# Designing a minibinder against an OmpR/PhoB-type domain

A phenylalanine ring stands out from a helix of the target, a bacterial OmpR/PhoB-type domain-containing protein, with a glutamate one turn before it and a lysine one turn after. The starting binder, a three-helix minibinder of 83 residues, meets this surface mainly with its first and third helices.

Target sequence: MKAPEGEGLIQLNQNGKKSIYYAPRKRMLSNGESRVRLSKQRSKLFSHLIAHPDEILSRTDVFRLLFPSTPLPENEYEAFKVLKLTTGIITQLRNKLKSVDPTLAESVKTIKGVGITYVPQAK

Starting binder sequence: DEEREEEIEILLDAAEDFLNYLASRRRQKVKNPKELKKYSAALEKLIKEFKKDLKKALKSGGSPDEVEKKFFKFLEKYKKSTA

Predicted structure:
């Protein structure tokens, strides 16, 4: 039995003539011309989003995903600091996706007042 | 510089999302449609004022910490006025 190496390469967005590939174990995105590495947290979030495109994640859902052993503080000031951190992770993920392909960044949709979701681009 | 602008952008997004989070929690508790409408209007005003302060901070080179401090002052003021 061969060791699972390179497995889990996921082909994403196929808008136009480029293929975009995501290697979750390496936290690597590529459009064939350039590569971008994601942090552990950005990769964990992105991997969840692409695996569950029908799911809408609120900022608190994202926080629970990334920090599962840490409860959201009841104090509003502390809760804001936590949600600000979470929002920063989402924004930085979008910026990394944009550096690979702007249409990939657009696939991570914000539903104002609700959360974020992944909407795969049409072939 | 670009790092400061990114930090302010993150702060704006977080503040708007946090206000929507508070609004969601309040909607679960408020059954009176008139009170819900009044709260929603106050929240929209707070968001508008916060965005105005953000634009001013970007033009004047203000810090994200100062904008965050102003946000919590507005939040406390509206909480007291809508209690």
């Amino acid at each position: 039995m061969k060791a699972p190496e390179g497995e889990g390469l996921i082909q994403l967005n196929q808008n136009g003539k480029k293929s975009i590939y995501y290697a979750p174990r390496k936290r690597m995105l590529s459009n064939g011309e350039s590569r971008v590495r994601l942090s552990k947290q950005r990769s964990k979030l992105f991997s969840h989003l692409i695996a569950h495109p029908d799911e809408i994640l609120s900022r608190t859902d994202v926080f629970r995903l990334l920090f599962p052993s840490t409860p959201l503080p009841e104090n509003e000031y502390e809760a804001f600091k936590v949600l600000k951190l979470t929002t920063g992770i989402i924004t930085q993920l979008r910026n990394k996706l944009k550096s690979v392909d702007p249409t990939l960044a657009e696939s991570v949709k914000t539903i104002k007042g609700v959360g974020i979701t992944y909407v795969p681009q049409a072939k | 510089d670009e790092e400061r602008e990114e930090e302010i952008e993150i702060l704006l997004d977080a503040a708007e999302d946090f206000l929507n989070y508070l609004a969601s929690r309040r909607r679960q508790k408020v059954k009176n449609p008139k009170e819900l409408k009044k709260y929603s209007a106050a929240l929209e005003k707070l968001i508008k004022e916060f965005k105005k302060d953000l634009k001013k901070a970007l033009k004047s080179g203000g810090s994200p910490d100062e904008v965050e401090k102003k946000f919590f002052k507005f939040l406390e003021k509206y909480k007291k006025s809508t209690a």

That ring is the target's Phe80, flanked by Glu76 and Lys84. All structures and changes in binding described here come from calculation, not experiment. Each candidate makes substitutions in the working design, the best binder so far, and is compared with it.

1. The first candidate changes alanine 14 to asparagine, alanine 15 to serine and phenylalanine 18 to arginine, all in helix 1. Ala14 rests on target Phe80, Lys84 and Thr87, Ala15 grazes Phe80, and Phe18 covers target Glu76, Ala79, Phe80 and Leu83. Predicted binding is reduced. No reliable pose emerges, but polar side chains probably suit this largely nonpolar patch poorly.

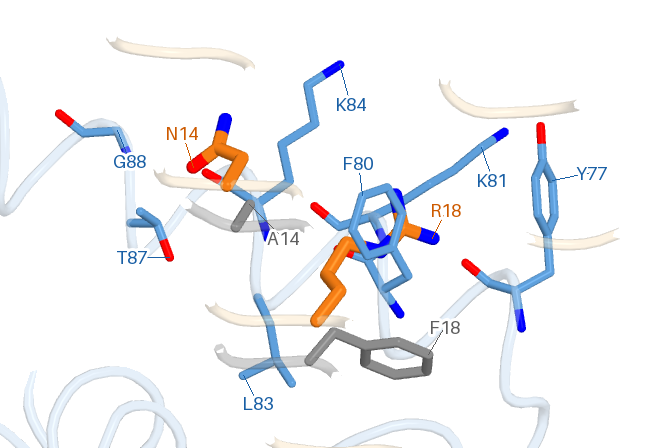
Alanine 14 to asparagine and phenylalanine 18 to arginine are overlaid on the earlier pose, with old side chains gray, new ones orange and target residues, including Phe80 and Leu83, blue. Here and below, any dashes link polar atoms that lie close in one sampled model; the discussion ignores those that don't recur across predictions.

2. Alanine 14 goes to glutamate, leucine 22 to glycine and phenylalanine 72 to aspartate. Ala14 sits by target Phe80, Leu22 touches target Glu76, and Phe72 reaches from helix 3 to target Tyr77 and Phe80. The calculation disfavors the combination. The new contacts are uncertain, though removing two large hydrophobic side chains is a plausible cost.

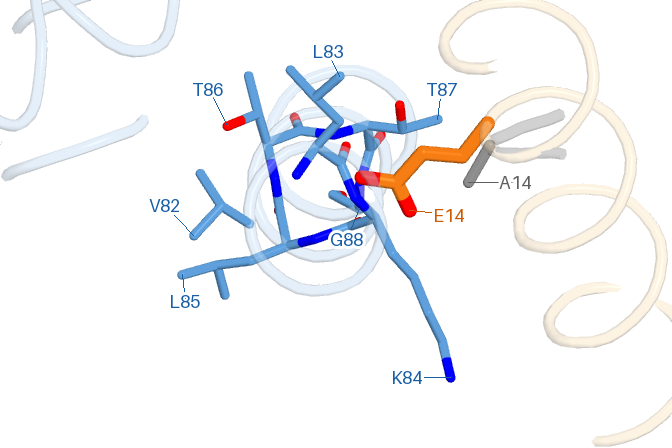
Alanine 14 to glutamate is overlaid on the earlier pose near target Leu83, Lys84 and Thr87.

3. This candidate takes leucine 11 to phenylalanine, phenylalanine 71 to isoleucine and lysine 79 to arginine. Leu11 in helix 1 and Phe71 in helix 3 both touch target Phe80, while Lys79 forms a salt bridge with target Glu76. Predicted affinity falls. Each substitution keeps its broad chemical class, so shape may matter, but there is no dependable pose to show how.

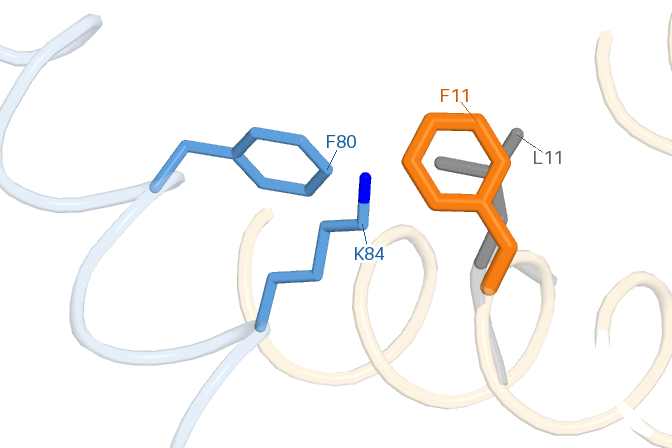
Leucine 11 to phenylalanine is laid onto the earlier pose beside target Phe80 and Lys84.

4. Glutamate 6 changes to glutamine and phenylalanine 71 to leucine. Glu6, early in helix 1, hydrogen-bonds to target Asn95, and Phe71 leans on target Phe80. The pair is predicted to impair binding. The binder's placement is unresolved; a weaker hydrogen-bond acceptor or the missing ring could be responsible.

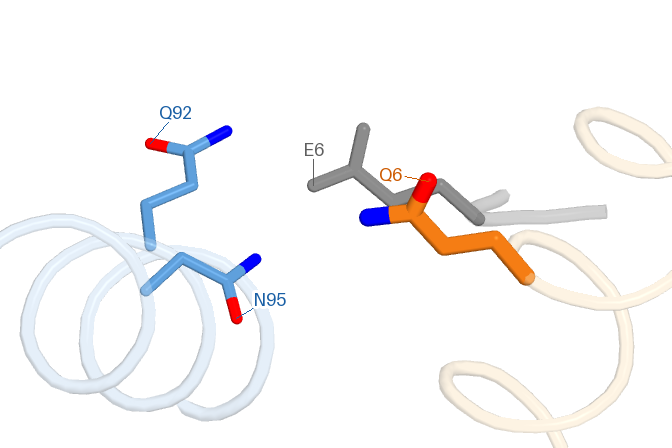
Glutamate 6 to glutamine appears with target Gln92 and Asn95.

5. Next come aspartate 17 to glutamate and proline 33 to glutamate. Asp17 makes a salt bridge with target Arg59, whereas Pro33 in helix 2 has no lasting target contact. Predicted binding is improved, and both substitutions enter the working design. Glu17 lies against target Arg59 and Leu83 without the salt bridge, and binder Ala14 loses target Thr87. Longer reach may help, or removing proline may steady helix 2.

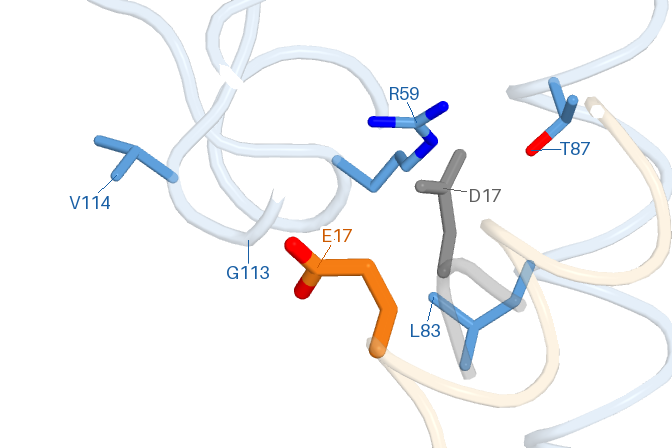
Aspartate 17 to glutamate is shown among target Arg59, Leu83 and Gly113.

6. The substitutions are glutamate 17 to glycine, arginine 25 to glycine and glutamate 68 to arginine. Glu17 touches target Arg59 and Leu83, Arg25 brushes target Glu74, and Glu68 in helix 3 contacts target Phe80 while pairing with Lys84. Predicted affinity falls sharply. With no trustworthy pose, the suspects are glycines loosening helix 1 and a positive charge facing the target's lysine.

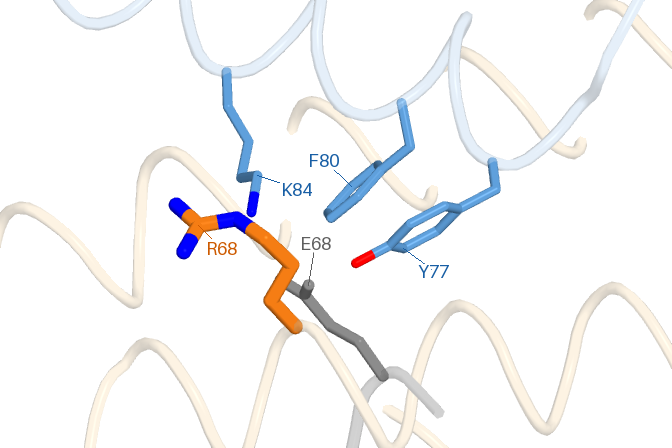
Glutamate 68 to arginine is overlaid on the earlier pose with target Tyr77, Phe80 and Lys84.

7. Lysine 79 to arginine is now tried alone, at the helix 3 position that pairs with target Glu76. It is disfavored by the calculation. The new contacts cannot be assigned, but since the charge is unchanged, arginine's broad, flat tip may fit less well than lysine's small amino group.

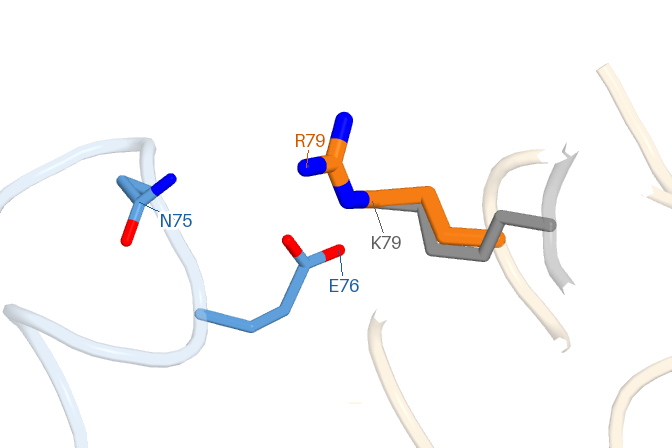
Lysine 79 to arginine appears beside target Asn75 and Glu76.

8. Alanine 14 goes to asparagine, phenylalanine 18 to tyrosine and phenylalanine 50, in helix 2, to aspartate. All three old residues touch target Phe80, and the first two also reach Leu83. Predicted binding is greatly reduced. The complex has no well-defined arrangement; polar groups around the ring may be costly, and Asp50 could also disturb the binder's core.

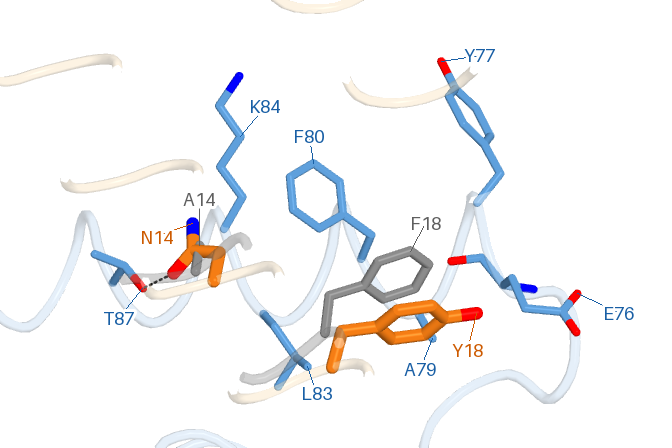
Phenylalanine 18 to tyrosine and alanine 14 to asparagine are shown with target Glu76, Phe80, Leu83 and Lys84.

9. Alanine 23 changes to valine, at a helix 1 position with no persistent target contact. Predicted affinity rises markedly, and Val23 joins the working design. Valine makes no steady contact either, so the interface does not explain the gain. Better packing within the binder is one possibility.

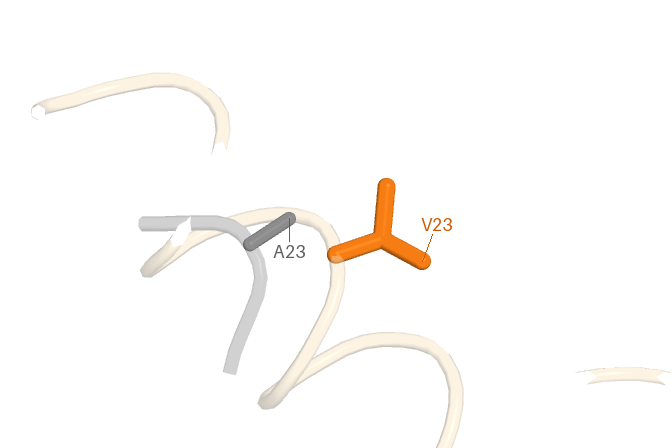
Alanine 23 to valine is shown with no target residue near enough to draw.

10. This candidate pairs isoleucine 10 to tyrosine with phenylalanine 72 to glutamine. Ile10 lies over target Thr87, Gly88 and Thr91, and Phe72 meets target Tyr77 and Phe80. The calculation strongly disfavors it. Gln72 keeps the same partners, but the pose shifts: Tyr10 hydrogen-bonds to target Arg94 and the Arg59 backbone, and binder Glu6 trades target Asn95 for Lys98. The bulky tyrosine may push helix 1 out of place, outweighing the new bonds.

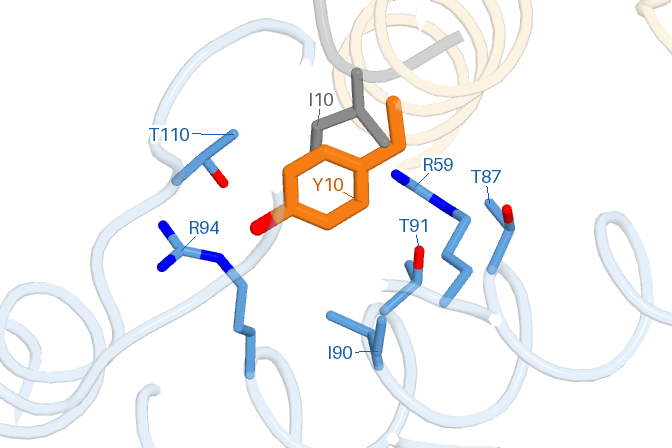
Isoleucine 10 to tyrosine appears near target Arg59, Thr91 and Arg94, with the old binder laid onto the new pose.

11. Aspartate 13 goes to glutamate in helix 1, where Asp13 forms a salt bridge with target Arg59 and touches Thr87. The substitution is predicted to impair binding. Glu13 keeps both contacts, and binder Leu11 and Ala14 gain target Phe80, but Glu6 loses target Asn95 and Ile10 loses target Thr91. The extra length may nudge the start of the helix away.

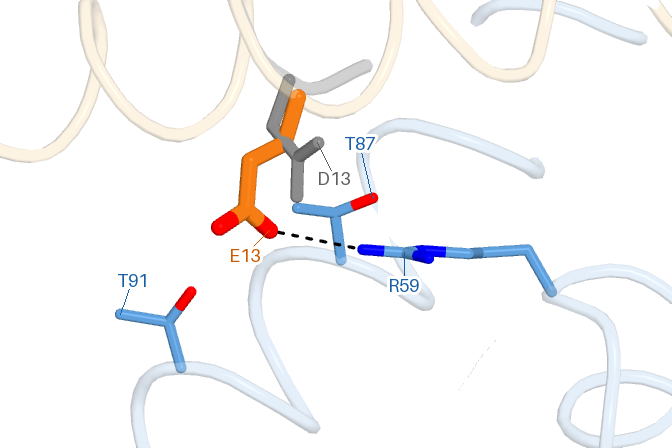
Aspartate 13 to glutamate is shown with target Arg59, Thr87 and Thr91.

12. Glutamate 6 changes to arginine and phenylalanine 72 to methionine. Glu6 touches target Thr91 and hydrogen-bonds to Asn95, while Phe72 rests on target Tyr77 and Phe80. Predicted affinity falls steeply. Met72 keeps both neighbors, but Arg6 holds only Thr91, although binder Asn20 and Tyr21 gain hydrogen bonds to the target backbone. Losing the Asn95 bond, the aromatic ring or both may account for the fall.

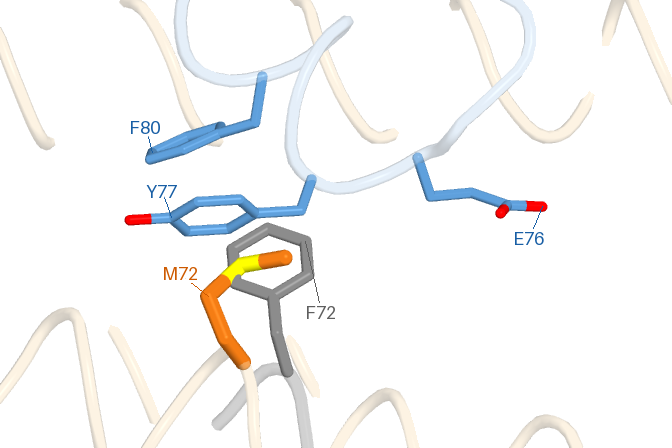
Phenylalanine 72 to methionine appears with target Glu76, Tyr77 and Phe80.

13. Here alanine 15 goes to tyrosine and glutamate 68 to tryptophan. Ala15 only skims target Phe80, whereas Glu68 lies against it and pairs with target Lys84. Predicted binding is much reduced. The pose is uncertain, but two large rings could crowd Phe80, and tryptophan cannot supply the salt bridge.

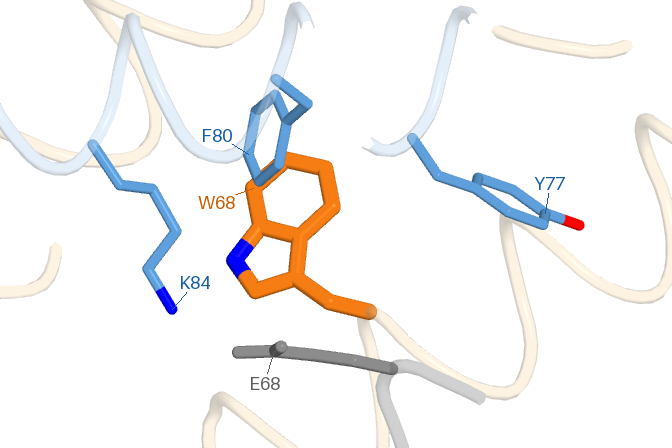
Glutamate 68 to tryptophan is shown beside target Tyr77, Phe80 and Lys84.

14. Glutamate 6 to methionine is the sole substitution, replacing the partner of target Thr91 and Asn95. Predicted affinity falls. Met6 settles against target Gln92 instead, while binder Leu11 and Ala14 pick up target Phe80. As with the glutamine and arginine candidates, the result suggests that Asn95 is best served by a carboxylate, a strong hydrogen-bond acceptor.

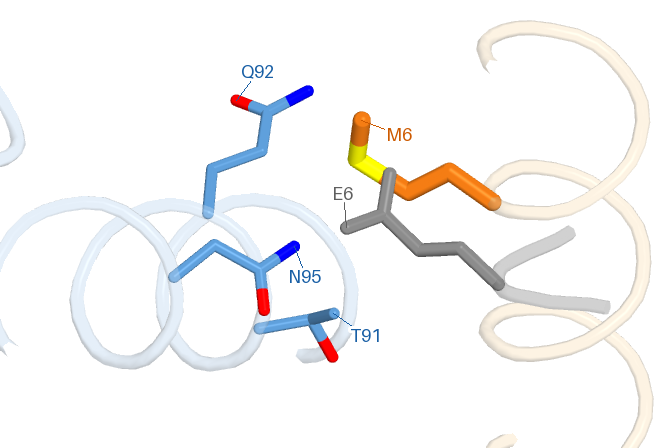
Glutamate 6 to methionine appears among target Thr91, Gln92 and Asn95.

15. Phenylalanine 72 changes to histidine, opposite target Tyr77 and Phe80. Predicted binding is reduced. His72 still meets both rings, and binder Leu11 and Tyr21 gain target Phe80 and Leu83, respectively. Keeping the same neighbors seems insufficient: a smaller, more polar ring probably matches this aromatic pair less well.

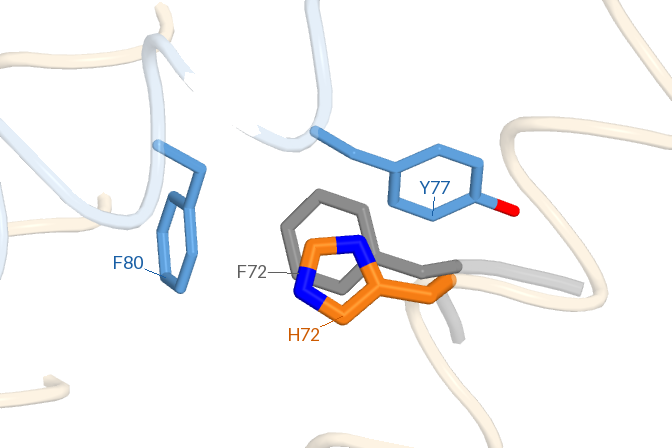
Phenylalanine 72 to histidine is shown with target Tyr77 and Phe80, the old binder laid onto the new pose.

16. This candidate combines aspartate 13 to glutamate, serine 24 to arginine and lysine 59 to glutamate. Asp13 engages target Arg59 and Thr87; binder Ser24 in helix 1 and Lys59 in helix 2 have no stable target partners. The calculation favors the set, and all three are carried forward. Glu13 keeps its contacts, the other two gain none, and binder Tyr21 reaches target Glu76. Since Glu13 alone is disfavored, the benefit presumably depends on one or both companions, perhaps through longer-range electrostatics.

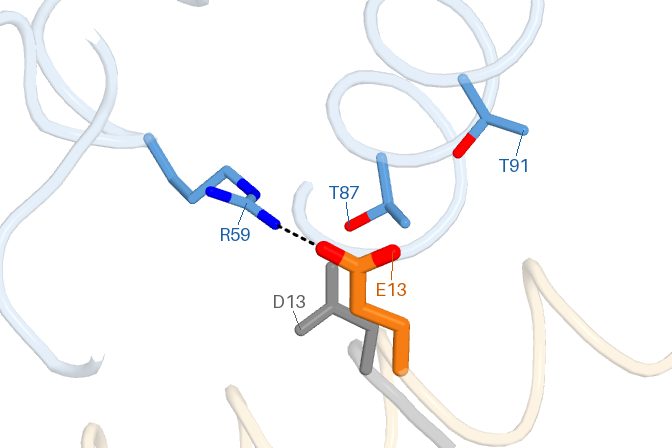
Aspartate 13 to glutamate appears beside target Arg59, Thr87 and Thr91.

17. Alanine 14 goes to valine, tyrosine 21 to isoleucine and phenylalanine 72 to asparagine. On the target, Ala14 touches Leu83 and Lys84, Tyr21 touches Glu76 and Ala79, and Phe72 touches Tyr77 and Phe80. The combination is predicted to impair binding severely. Val14 adds target Phe80 and Thr87, Ile21 moves to Leu83, and Asn72 loses Phe80. Binder Glu6 and Ile10 also release target Asn95 and Thr91. Valine may wedge helix 1 outward, compounding the loss of two rings.

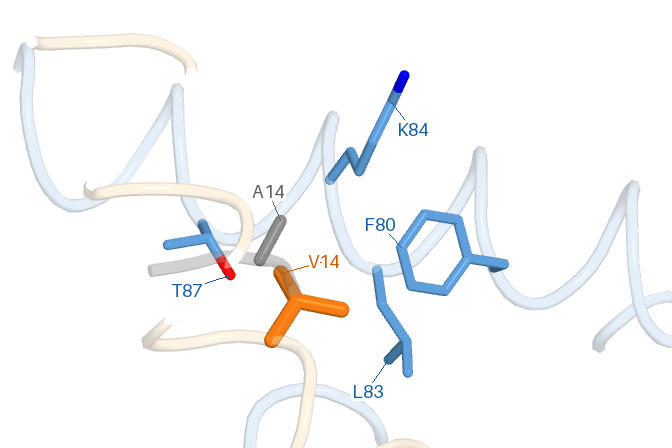
Alanine 14 to valine is shown among target Phe80, Leu83, Lys84 and Thr87.

18. The substitutions are alanine 15 to isoleucine, asparagine 20 to isoleucine and phenylalanine 74 to arginine. Ala15 and Asn20 lightly brush target Phe80 and Gly113, respectively, and Phe74 in helix 3 has no regular target contact. Predicted affinity rises, and all three are kept. Ile15 presses on Phe80 and Ile20 on target Lys112 and Gly113, while Arg74 stays off the interface. Binder Glu17 gains a salt bridge to target Arg59 and a hydrogen bond to the Gly113 backbone, though some packing against Leu83 and Lys84 is lost. The isoleucines plausibly fill loose edges, but neither is tested alone.

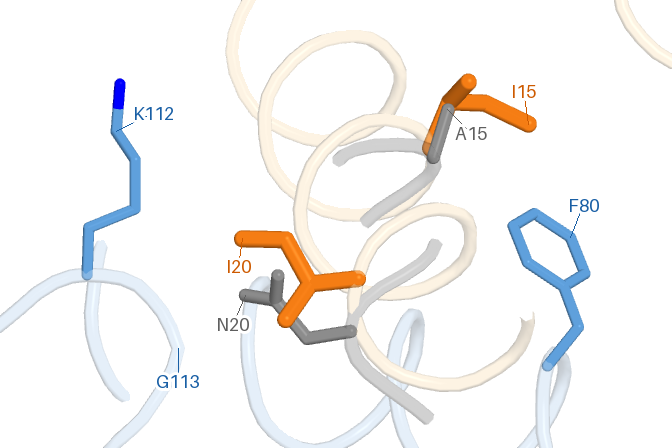
Asparagine 20 to isoleucine and alanine 15 to isoleucine appear with target Phe80, Lys112 and Gly113.

Candidate 18 is the best design overall, with a confidently modelled interface and far better predicted binding than the start. It carries Glu13, Ile15, Glu17, Ile20, Val23, Arg24, Glu33, Glu59 and Arg74.

Final binder sequence: DEEREEEIEILLEAIEEFLIYLVRRRRQKVKNEKELKKYSAALEKLIKEFKKDLKKALESGGSPDEVEKKFFKRLEKYKKSTA

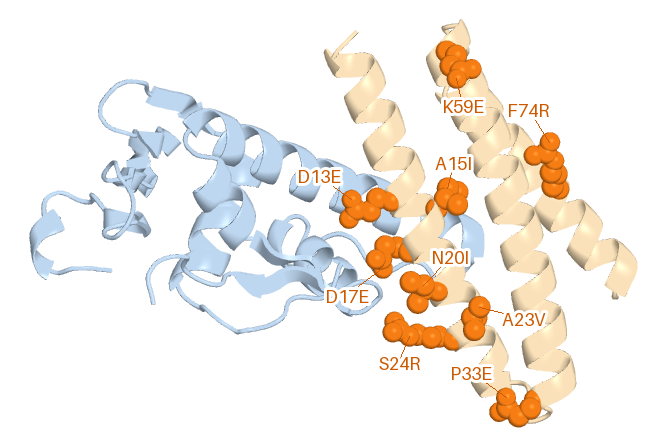
The final complex shows the target in pale blue and the binder in pale orange, with side chains that differ from the start as orange spheres.

The predictions favor a hydrophobic collar around target Phe80: a small alanine at binder position 14, isoleucine at 15, and phenylalanines at 18 and 72. Of these positions, only 72 is tested alone. Binder Ile10 extends the packing over target Thr87, Gly88 and Thr91, and Ile20 covers the target loop at Lys112 and Gly113. Away from the interface, valine at 23 is strongly favored.

Around this packing, the predictions favor closely matched polar partners. Binder Glu6 serves target Asn95, Glu13 and Glu17 pair with target Arg59, Glu68 with target Lys84, and Arg25 and Lys79 with target Glu76. In the final model, binder Arg24 also hydrogen-bonds to the target's Gly113 backbone.

The calculations argue against giving up the binder's Glu6 or Phe72 and, on the weaker evidence of combined substitutions, against polar or bulkier residues at 14 and 18 and large rings at 10, 15 and 68. Even charge-preserving swaps need care, since arginine at 79 and glutamate at 13 each reduce predicted binding when made alone.